Q: How does a binder grip a site made mostly of loops, where exposed backbone and acidic side chains lie among small hydrophobic patches? That is the problem posed by this DUF4280 domain-containing protein from Bacillota.

The target sequence is: MAQAYVVRGAKMKCDKGTHKKRINLPVSHGAYSNGNPMMNENDNVIGENISCFGVCRGGCPSSGDVTLKKEKGGTVTGKKCQIKVLKEWMNAKEDTLVDGAPALTTDSILICAYGGKIKFVTDGQA

The starting design, a 64-residue minibinder, is: DQNIVEMLPSDLPRTLRTFRRLKRAYKKSGGSKKLLRRMKYIWKQYQRLKYAIKNGEPYKPPIF

In silico complex, binder last:
């Protein structure tokens, strides 16, 4: 995928998760790409920007199994994603600031404390 | 190009608040070069957006 700015609604994948999720931005940072609100490296807040990726195949604490419907039908069973993020997004574009922090791009990566690597699968602009 | 950063006239007050937030962080850091660079960038964004509003033109981002 060619490098592009990431905007609200871009799809993310965790390599330990079972469900892709869209990055959210409740309040715009005041910068836009093709009319879409841009994201920055601090947009790592659980329950605001990031939601759980379904069932976790990594190190998330077990609270018993959940059974979730998959996007293409069928189910998956396992421990629920309890994503925990300790640092900002990596590989943000340092020469482009959105609300004072480097802009997210399709090369940006977020690390979950329980071993998951989160990457963008779309830029959200199409 | 598809990757041009845009800003809206309504974002001008936020841009000034962000500059002031970064200026305070810069002072608390004892002169962090990273924060100084970010502070200068936001100041340029504020000035360019203010110019765009005054002249009825689209915002043009600073170049690094």
């Amino acid at each position: 995928m060619a490098q592009a700015y990431v905007v609200r609604g871009a799809k993310m994948k965790c390599d330990k998760g079972t469900h892709k999720k869209r990055i959210n931005l409740p309040v715009s940072h005041g910068a836009y790409s093709n009319g879409n609100p841009m994201m920055n490296e601090n947009d790592n807040v659980i329950g605001e920007n990031i939601s759980c990726f379904g069932v976790c195949r990594g190190g998330c604490p077990s609270s018993g199994d959940v059974t979730l419907k998959k996007e293409k039908g069928g189910t998956v069973t396992g421990k629920k994603c309890q994503i925990k993020v300790l640092k900002e997004w990596m590989n943000a574009k340092e020469d482009t600031l959105v609300d004072g922090a480097p802009a997210l791009t399709t090369d940006s990566i977020l690390i979950c404390a329980y071993g998951g690597k989160i990457k963008f699968v779309t830029d959200g602009q199409a | 190009d598809q990757n041009i950063v845009e800003m809206l006239p309504s974002d001008l007050p936020r841009t000034l608040r962000t500059f002031r937030r970064l200026k305070r962080a810069y002072k608390k850091s004892g002169g962090s070069k990273k924060l100084l660079r970010r502070m200068k960038y936001i100041w340029k964004q504020y000035q360019r957006l203010k110019y765009a509003i005054k002249n009825g033109e689209p915002y043009k981002p600073p170049i690094f």

A: The binder lays its opening loop across target Tyr5 and Tyr32, while two helices meet the target's stretch from Glu94 to Pro102. All structures and outcomes here come from evaluating computer-modelled complexes, with nothing measured. Each mutant is compared with the reference, the best design so far, initially the starting one.

Q: Binder Asn3 rests on target Tyr5 and hydrogen-bonds to its backbone, binder Tyr41 covers target Thr96 and Leu97, and binder Phe64 touches target Asp95. What comes of glutamine in place of Asn3, arginine in place of Tyr41 and leucine in place of Phe64?

A: The mutant ranks far lower, and its position on the target is uncertain. Trading an aromatic ring for a charge beside a leucine may be costly, but the three edits cannot be separated.

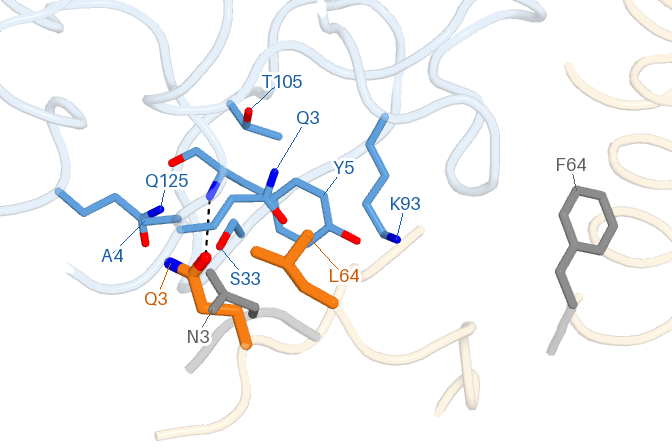
Glutamine in place of Asn3 and leucine in place of Phe64, with old side chains gray, new ones orange and target residues, including Tyr5 and Lys93, blue. The close-ups each come from a single predicted structure, whose polar contacts are dashed; the description keeps to bonds found in a majority of the models.

Q: And tyrosine in place of Asn3 alone, at that contact with target Tyr5?

A: Predicted binding is about the same, so the reference stays. The new ring lies against target Tyr5 and bonds to the backbone of target Gln3, while binder Gln2 loses its bond to target Asn34. The gains and losses may cancel.

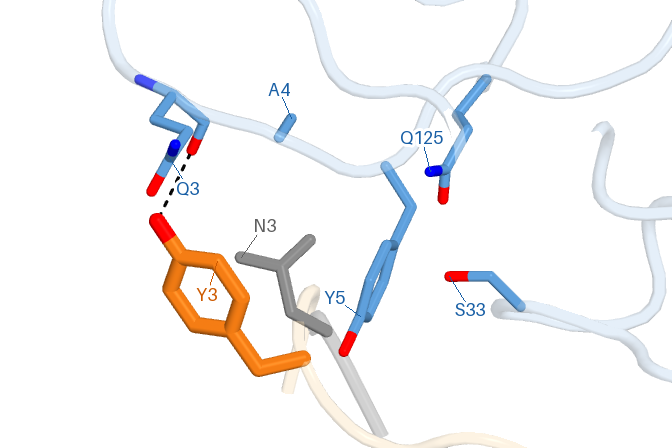
Tyrosine in place of Asn3, with target Gln3 and Tyr5.

Q: Binder Leu8 sits against target Tyr32, and binder Arg21 pairs with target Asp99. Binder Arg38 forms salt bridges with target Glu41 and Glu94 while lying across target Leu97 and Pro102. What about phenylalanine in place of Leu8, asparagine in place of Arg21 and lysine in place of Arg38?

A: Predicted binding is much weaker, with no reliable arrangement of the complex. Asparagine cannot form a salt bridge, and lysine lacks arginine's broad bonding group, so poorer charge pairing is plausible. The bulkier residue at position 8 could also contribute.

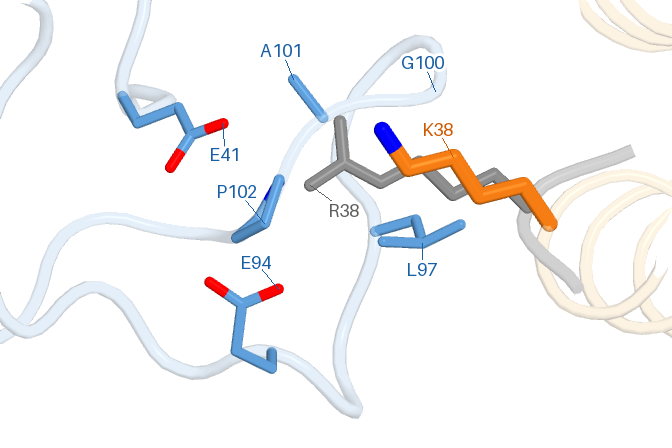
Lysine in place of Arg38, with target Glu41, Glu94 and Leu97.

Q: Binder Asn3 meets target Tyr5, binder Ile4 grazes target Tyr32 and Ser33, and binder Thr18 hydrogen-bonds to target Asp99. How do glutamine in place of Asn3, lysine in place of Ile4 and valine in place of Thr18 fare?

A: Together they rank lower. Glutamine keeps the old contacts and adds target Ala4 and Gln125, while lysine stays peripheral. Valine still touches target Asp99 but has no hydroxyl to offer it. That loss may matter, though binder Gln2 also loses its bond to target Asn34.

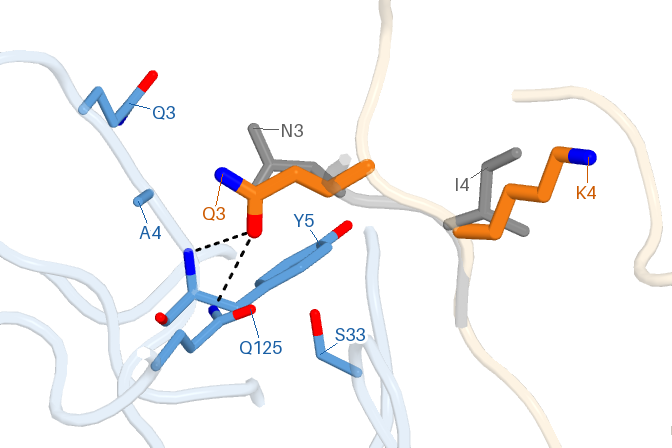
Glutamine in place of Asn3 and lysine in place of Ile4, with target Tyr5 and Gln125.

Q: The backbone of binder Gln2 bonds to target Ser33 and Asn34, and binder Arg14 reaches target His29 and the backbone of target Ser28. What follows from threonine in place of Gln2 and asparagine in place of Arg14, with glutamine in place of Asn3 beside target Tyr5?

A: This combination is predicted to be very harmful. The binder cannot be placed with confidence, so no contacts point to the edit responsible.

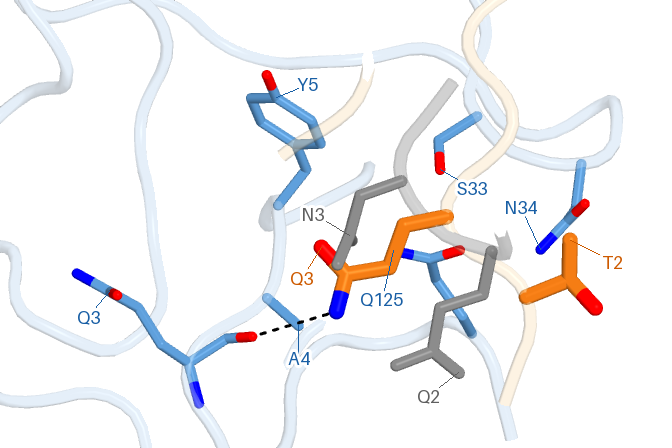
Threonine in place of Gln2 and glutamine in place of Asn3, with target Tyr5, Ser33 and Asn34.

Q: What does isoleucine in place of Leu8 do, where the binder's loop meets target Tyr32?

A: It weakens predicted binding. Isoleucine still touches that ring, and binder Ile42 gains contact with target Leu97, so the contacts alone do not explain the drop. Branching closer to the backbone may suit this loop less well.

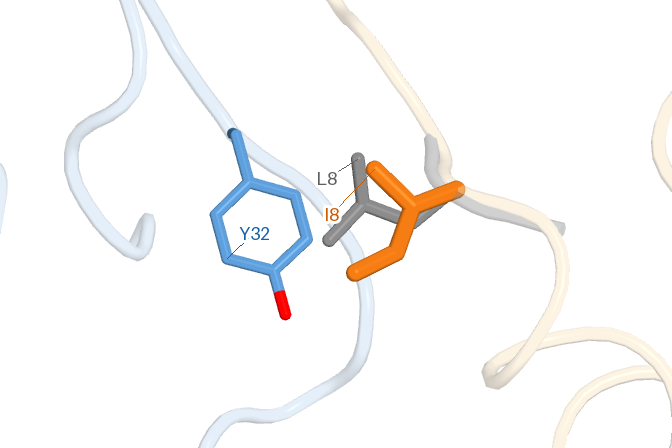
Isoleucine in place of Leu8, with target Tyr32.

Q: In the second helix, what about tryptophan in place of Arg38, the partner of target Glu41 and Glu94?

A: That mutant ranks far lower and has no dependable docked position. A rigid, neutral ring cannot reproduce the salt bridges, which probably accounts for much of the loss.

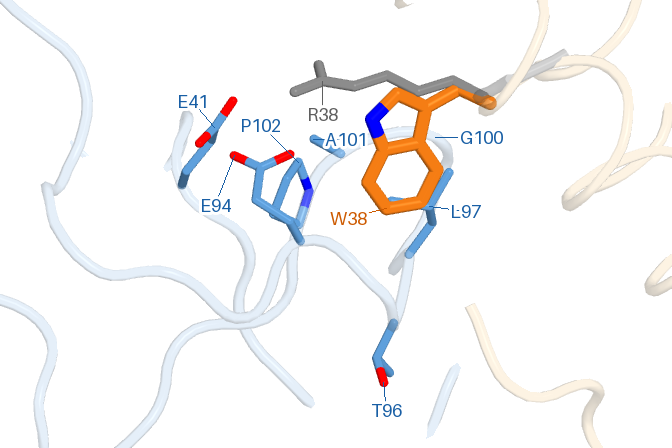
Tryptophan in place of Arg38, overlaid on the reference pose, with target Glu41, Glu94 and Pro102.

Q: Binder Asp11, in the first helix, lies against target Gly30. What happens with leucine in place of Asp11?

A: Predicted binding becomes much weaker, and the new contacts are uncertain. Glycine lets a partner come close to the backbone, where a short polar side chain may fit better than a hydrophobic one.

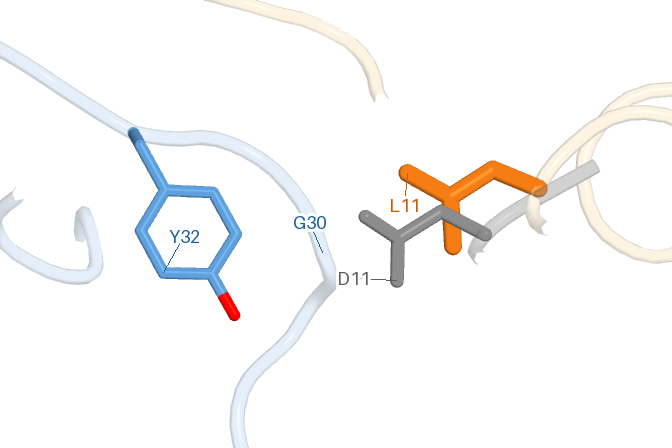
Leucine in place of Asp11, with target Gly30 and Tyr32.

Q: And tyrosine in place of Asp11, facing the same glycine?

A: It is also predicted to be very harmful, again without a trustworthy complex. Both replacements add bulk and remove a negative charge, so either property could matter.

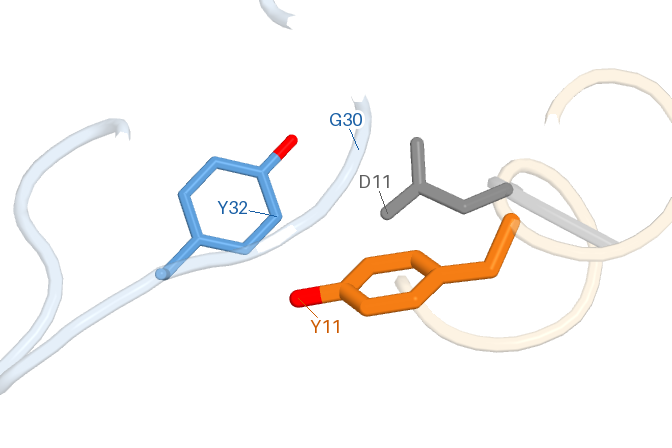
Tyrosine in place of Asp11, overlaid on the reference pose, with target Gly30 and Tyr32.

Q: Binder Ile4 skims target Tyr32, binder Leu8 presses on it, and binder Phe64 meets target Asp95. What of lysine in place of Ile4, aspartate in place of Leu8 and leucine in place of Phe64?

A: The mutant ranks lower. Lysine stays marginal and leucine keeps the contact with target Asp95, but aspartate hardly reaches target Gly30 and Tyr32. Lost hydrophobic cover on the tyrosine is a likely cause, though it is not isolated here.

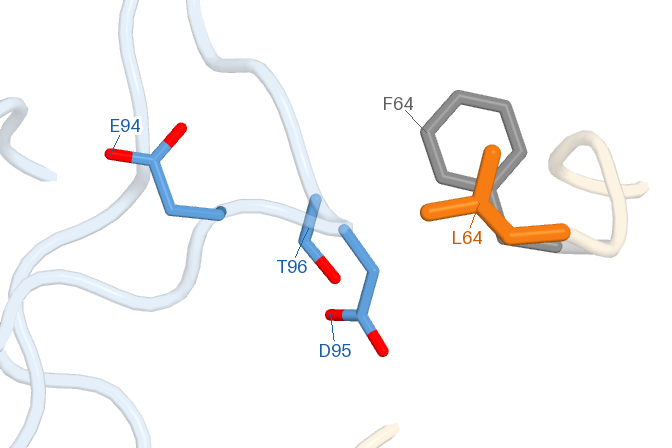
Leucine in place of Phe64, with target Glu94, Asp95 and Thr96.

Q: Binder Gln2 bonds to target Ser33 and Asn34, binder Ile4 sits at the margin, and binder Arg14 contacts target Ser28 and His29. How about leucine in place of Gln2, lysine in place of Ile4 and histidine in place of Arg14?

A: Predicted binding is stronger, and all three edits enter the reference. Leucine nestles among target Gln3, Ala4, Tyr5 and Lys93, while histidine hydrogen-bonds to target Asp99 and the backbone of target His29. Lysine remains peripheral. Binder Asp11 now touches target Tyr32, and binder Asn3 no longer rests on target Tyr5. The added nonpolar packing and histidine's link between two target loops may both help, but neither can be credited alone.

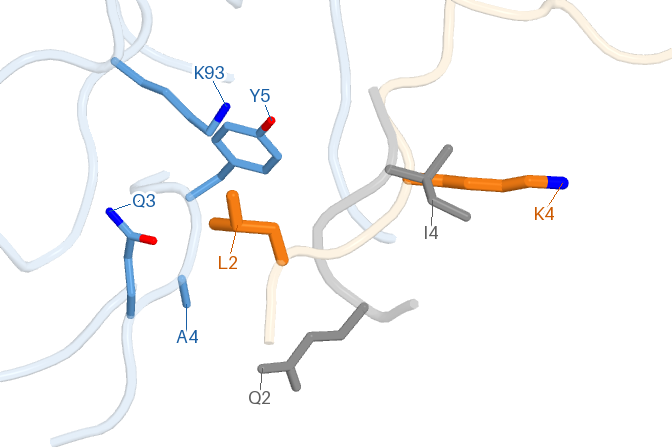
Leucine in place of Gln2 and lysine in place of Ile4, with target Tyr5 and Lys93 and the old binder overlaid on the new pose.

Q: Binder Phe19, in the first helix, has no lasting contact with the target. What does tyrosine in place of Phe19 change?

A: The edit is predicted to be harmless, but brings no gain and is not kept. Tyrosine finds no regular partner either, which may explain this. Elsewhere, binder Gln45 regains a bond to the backbone of target Leu97, and binder Phe64 leaves target Asp95.

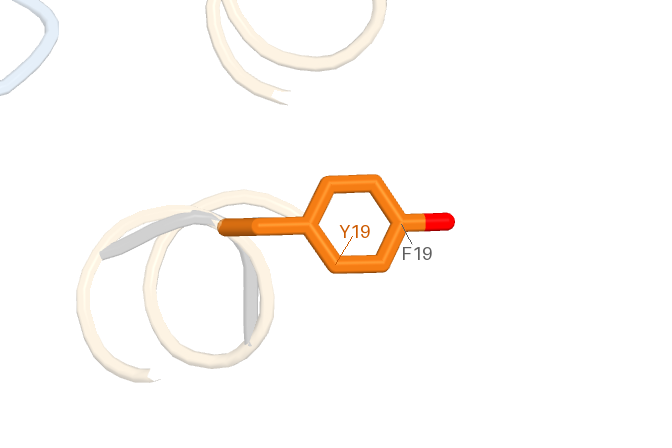
Tyrosine in place of Phe19, with no target residue close enough to show.

Q: Binder Arg48, in the second helix, also lacks a consistent partner. What about asparagine in place of Arg48?

A: This mutant ranks higher and becomes the reference. Asparagine makes no stable contact itself. Binder Glu6 and Gln45 gain bonds to the backbone of target Asn34 and Leu97, respectively, and binder Phe64 leaves target Asp95. Much of that also occurs in the previous mutant, so the contacts give no clear explanation.

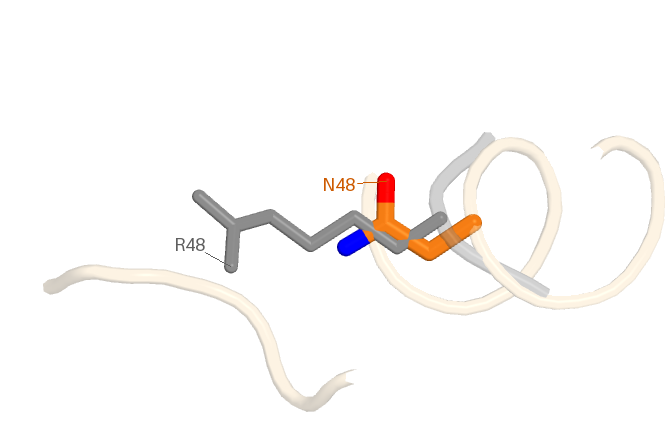
Asparagine in place of Arg48, with no target residue nearby.

Q: With binder Gln45 bonded to the backbone of target Leu97, what is the effect of leucine in place of Gln45?

A: Predicted binding is far weaker, and no convincing binding geometry emerges. Leucine's side chain cannot hydrogen-bond, which suggests that this stretch of backbone needs a polar partner.

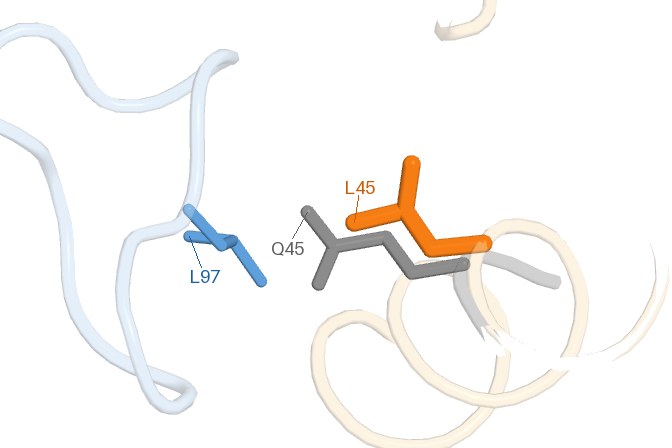
Leucine in place of Gln45, with target Leu97.

Q: Binder Asn3 now bonds to target Gln125, binder Arg38 still bridges target Glu41 and Glu94, and binder Phe64 has no regular partner. What about histidine in place of Asn3, tyrosine in place of Arg38 and leucine in place of Phe64?

A: The set is predicted to be harmful. Histidine bonds to target Asn34, and leucine touches target Asp95. Tyrosine keeps the packing against target Leu97 and Pro102 and hydrogen-bonds to target Glu94, but the salt bridges are gone. Their loss may outweigh the new contacts, although the other edits could share the blame.

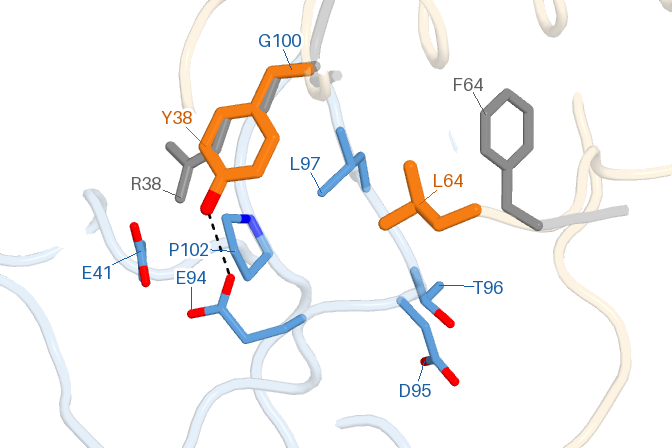
Tyrosine in place of Arg38 and leucine in place of Phe64, with target Glu41, Glu94 and Asp95.

Q: How does tryptophan in place of Leu8 fare against target Tyr32?

A: It ranks far lower. Tryptophan still lies on the tyrosine, but binder Glu6 and Gln45 lose their bonds to the backbone of target Asn34 and Leu97. The large ring may shift how the whole binder sits.

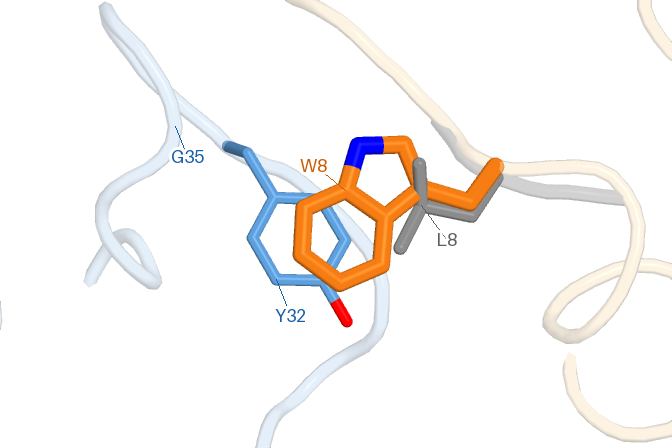
Tryptophan in place of Leu8, with target Tyr32 and Gly35.

Q: Besides pairing with the glutamates, binder Arg38 covers target Leu97 and Pro102. What happens with leucine in place of Arg38?

A: Much weaker binding is predicted, with the binder's placement unresolved. Hydrophobic surface alone appears to be a poor substitute for arginine's reach and charge.

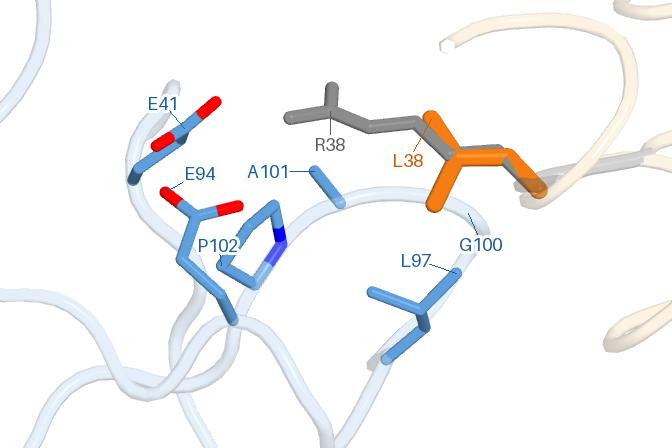
Leucine in place of Arg38, overlaid on the reference pose, with target Glu94, Leu97 and Pro102.

Q: Binder Ile42, in the second helix, now only brushes target Gly100. What about serine in place of Ile42?

A: The edit is predicted to be helpful and joins the reference. Serine touches that glycine just as lightly, and binder Glu6 loses its bond to target Asn34, so the contacts do not account for the gain. A small polar residue may simply sit more easily beside this loop.

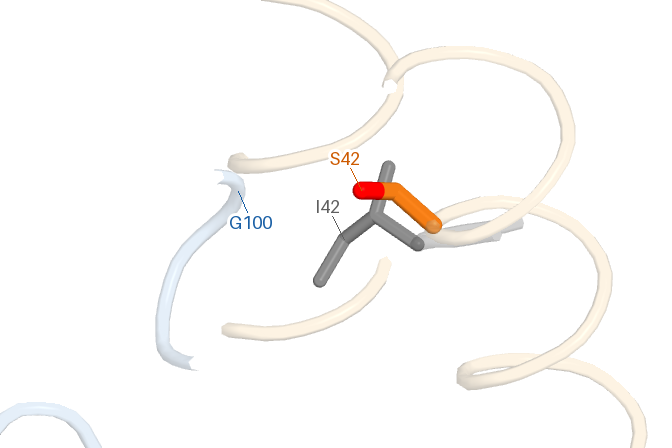
Serine in place of Ile42, with target Gly100.

Q: And threonine in place of Asn3, whose side chain bonds to target Gln125?

A: The ranking is essentially unchanged, and the reference keeps asparagine. Threonine bonds to target Ser33 instead, apparently an even exchange.

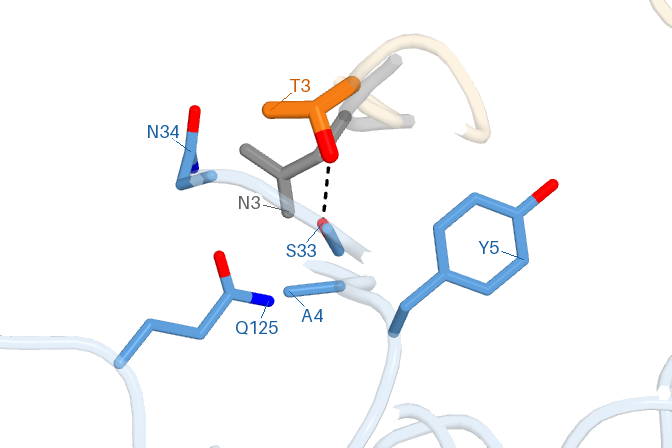
Threonine in place of Asn3, with target Ser33 and Gln125.

Q: Which design ranks highest overall?

A: The one with leucine in place of Gln2, lysine in place of Ile4, histidine in place of Arg14, serine in place of Ile42 and asparagine in place of Arg48. It ranks far higher than the start, and its interface is modelled with confidence.

Its sequence is: DLNKVEMLPSDLPHTLRTFRRLKRAYKKSGGSKKLLRRMKYSWKQYQNLKYAIKNGEPYKPPIF

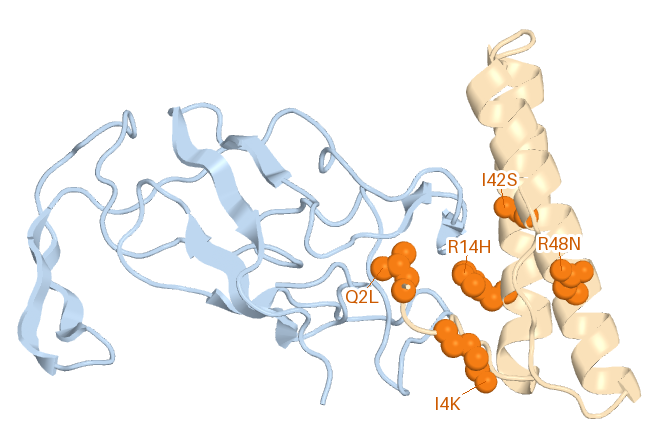
The final complex, with the target pale blue, the binder pale orange and side chains that differ from the start as orange spheres.

Q: What does this target want from a binder?

A: In the binder's opening loop, the predictions favor hydrophobic side chains of moderate size: Leu2 and Val5 against target Tyr5, Met7 against target Ala31, and Leu8 against target Tyr32. Binder Glu6 pairs with that same tyrosine backbone to backbone. Shape matters at position 8, where even isoleucine ranks lower.

Along the helices, they favor well-placed polar groups. Binder Asp11 fits beside target Gly30 and bonds to target Tyr32, while binder His14, Thr18 and Arg21 surround target Asp99. Binder Arg38 supplies both charge for target Glu41 and Glu94 and packing for target Leu97 and Pro102. Binder Tyr41 and Gln45 bond to the backbone of target Leu97. Single edits support the choices at binder positions 8, 11, 38 and 45, whereas the rest depend on grouped edits or modelled contacts.

At the binder's margins, position 3 tolerates tyrosine or threonine, and the predictions prefer serine at 42 and asparagine at 48. They argue against a large ring at 8, bulky neutral residues at 11, giving up arginine at 38, and a nonpolar side chain at 45.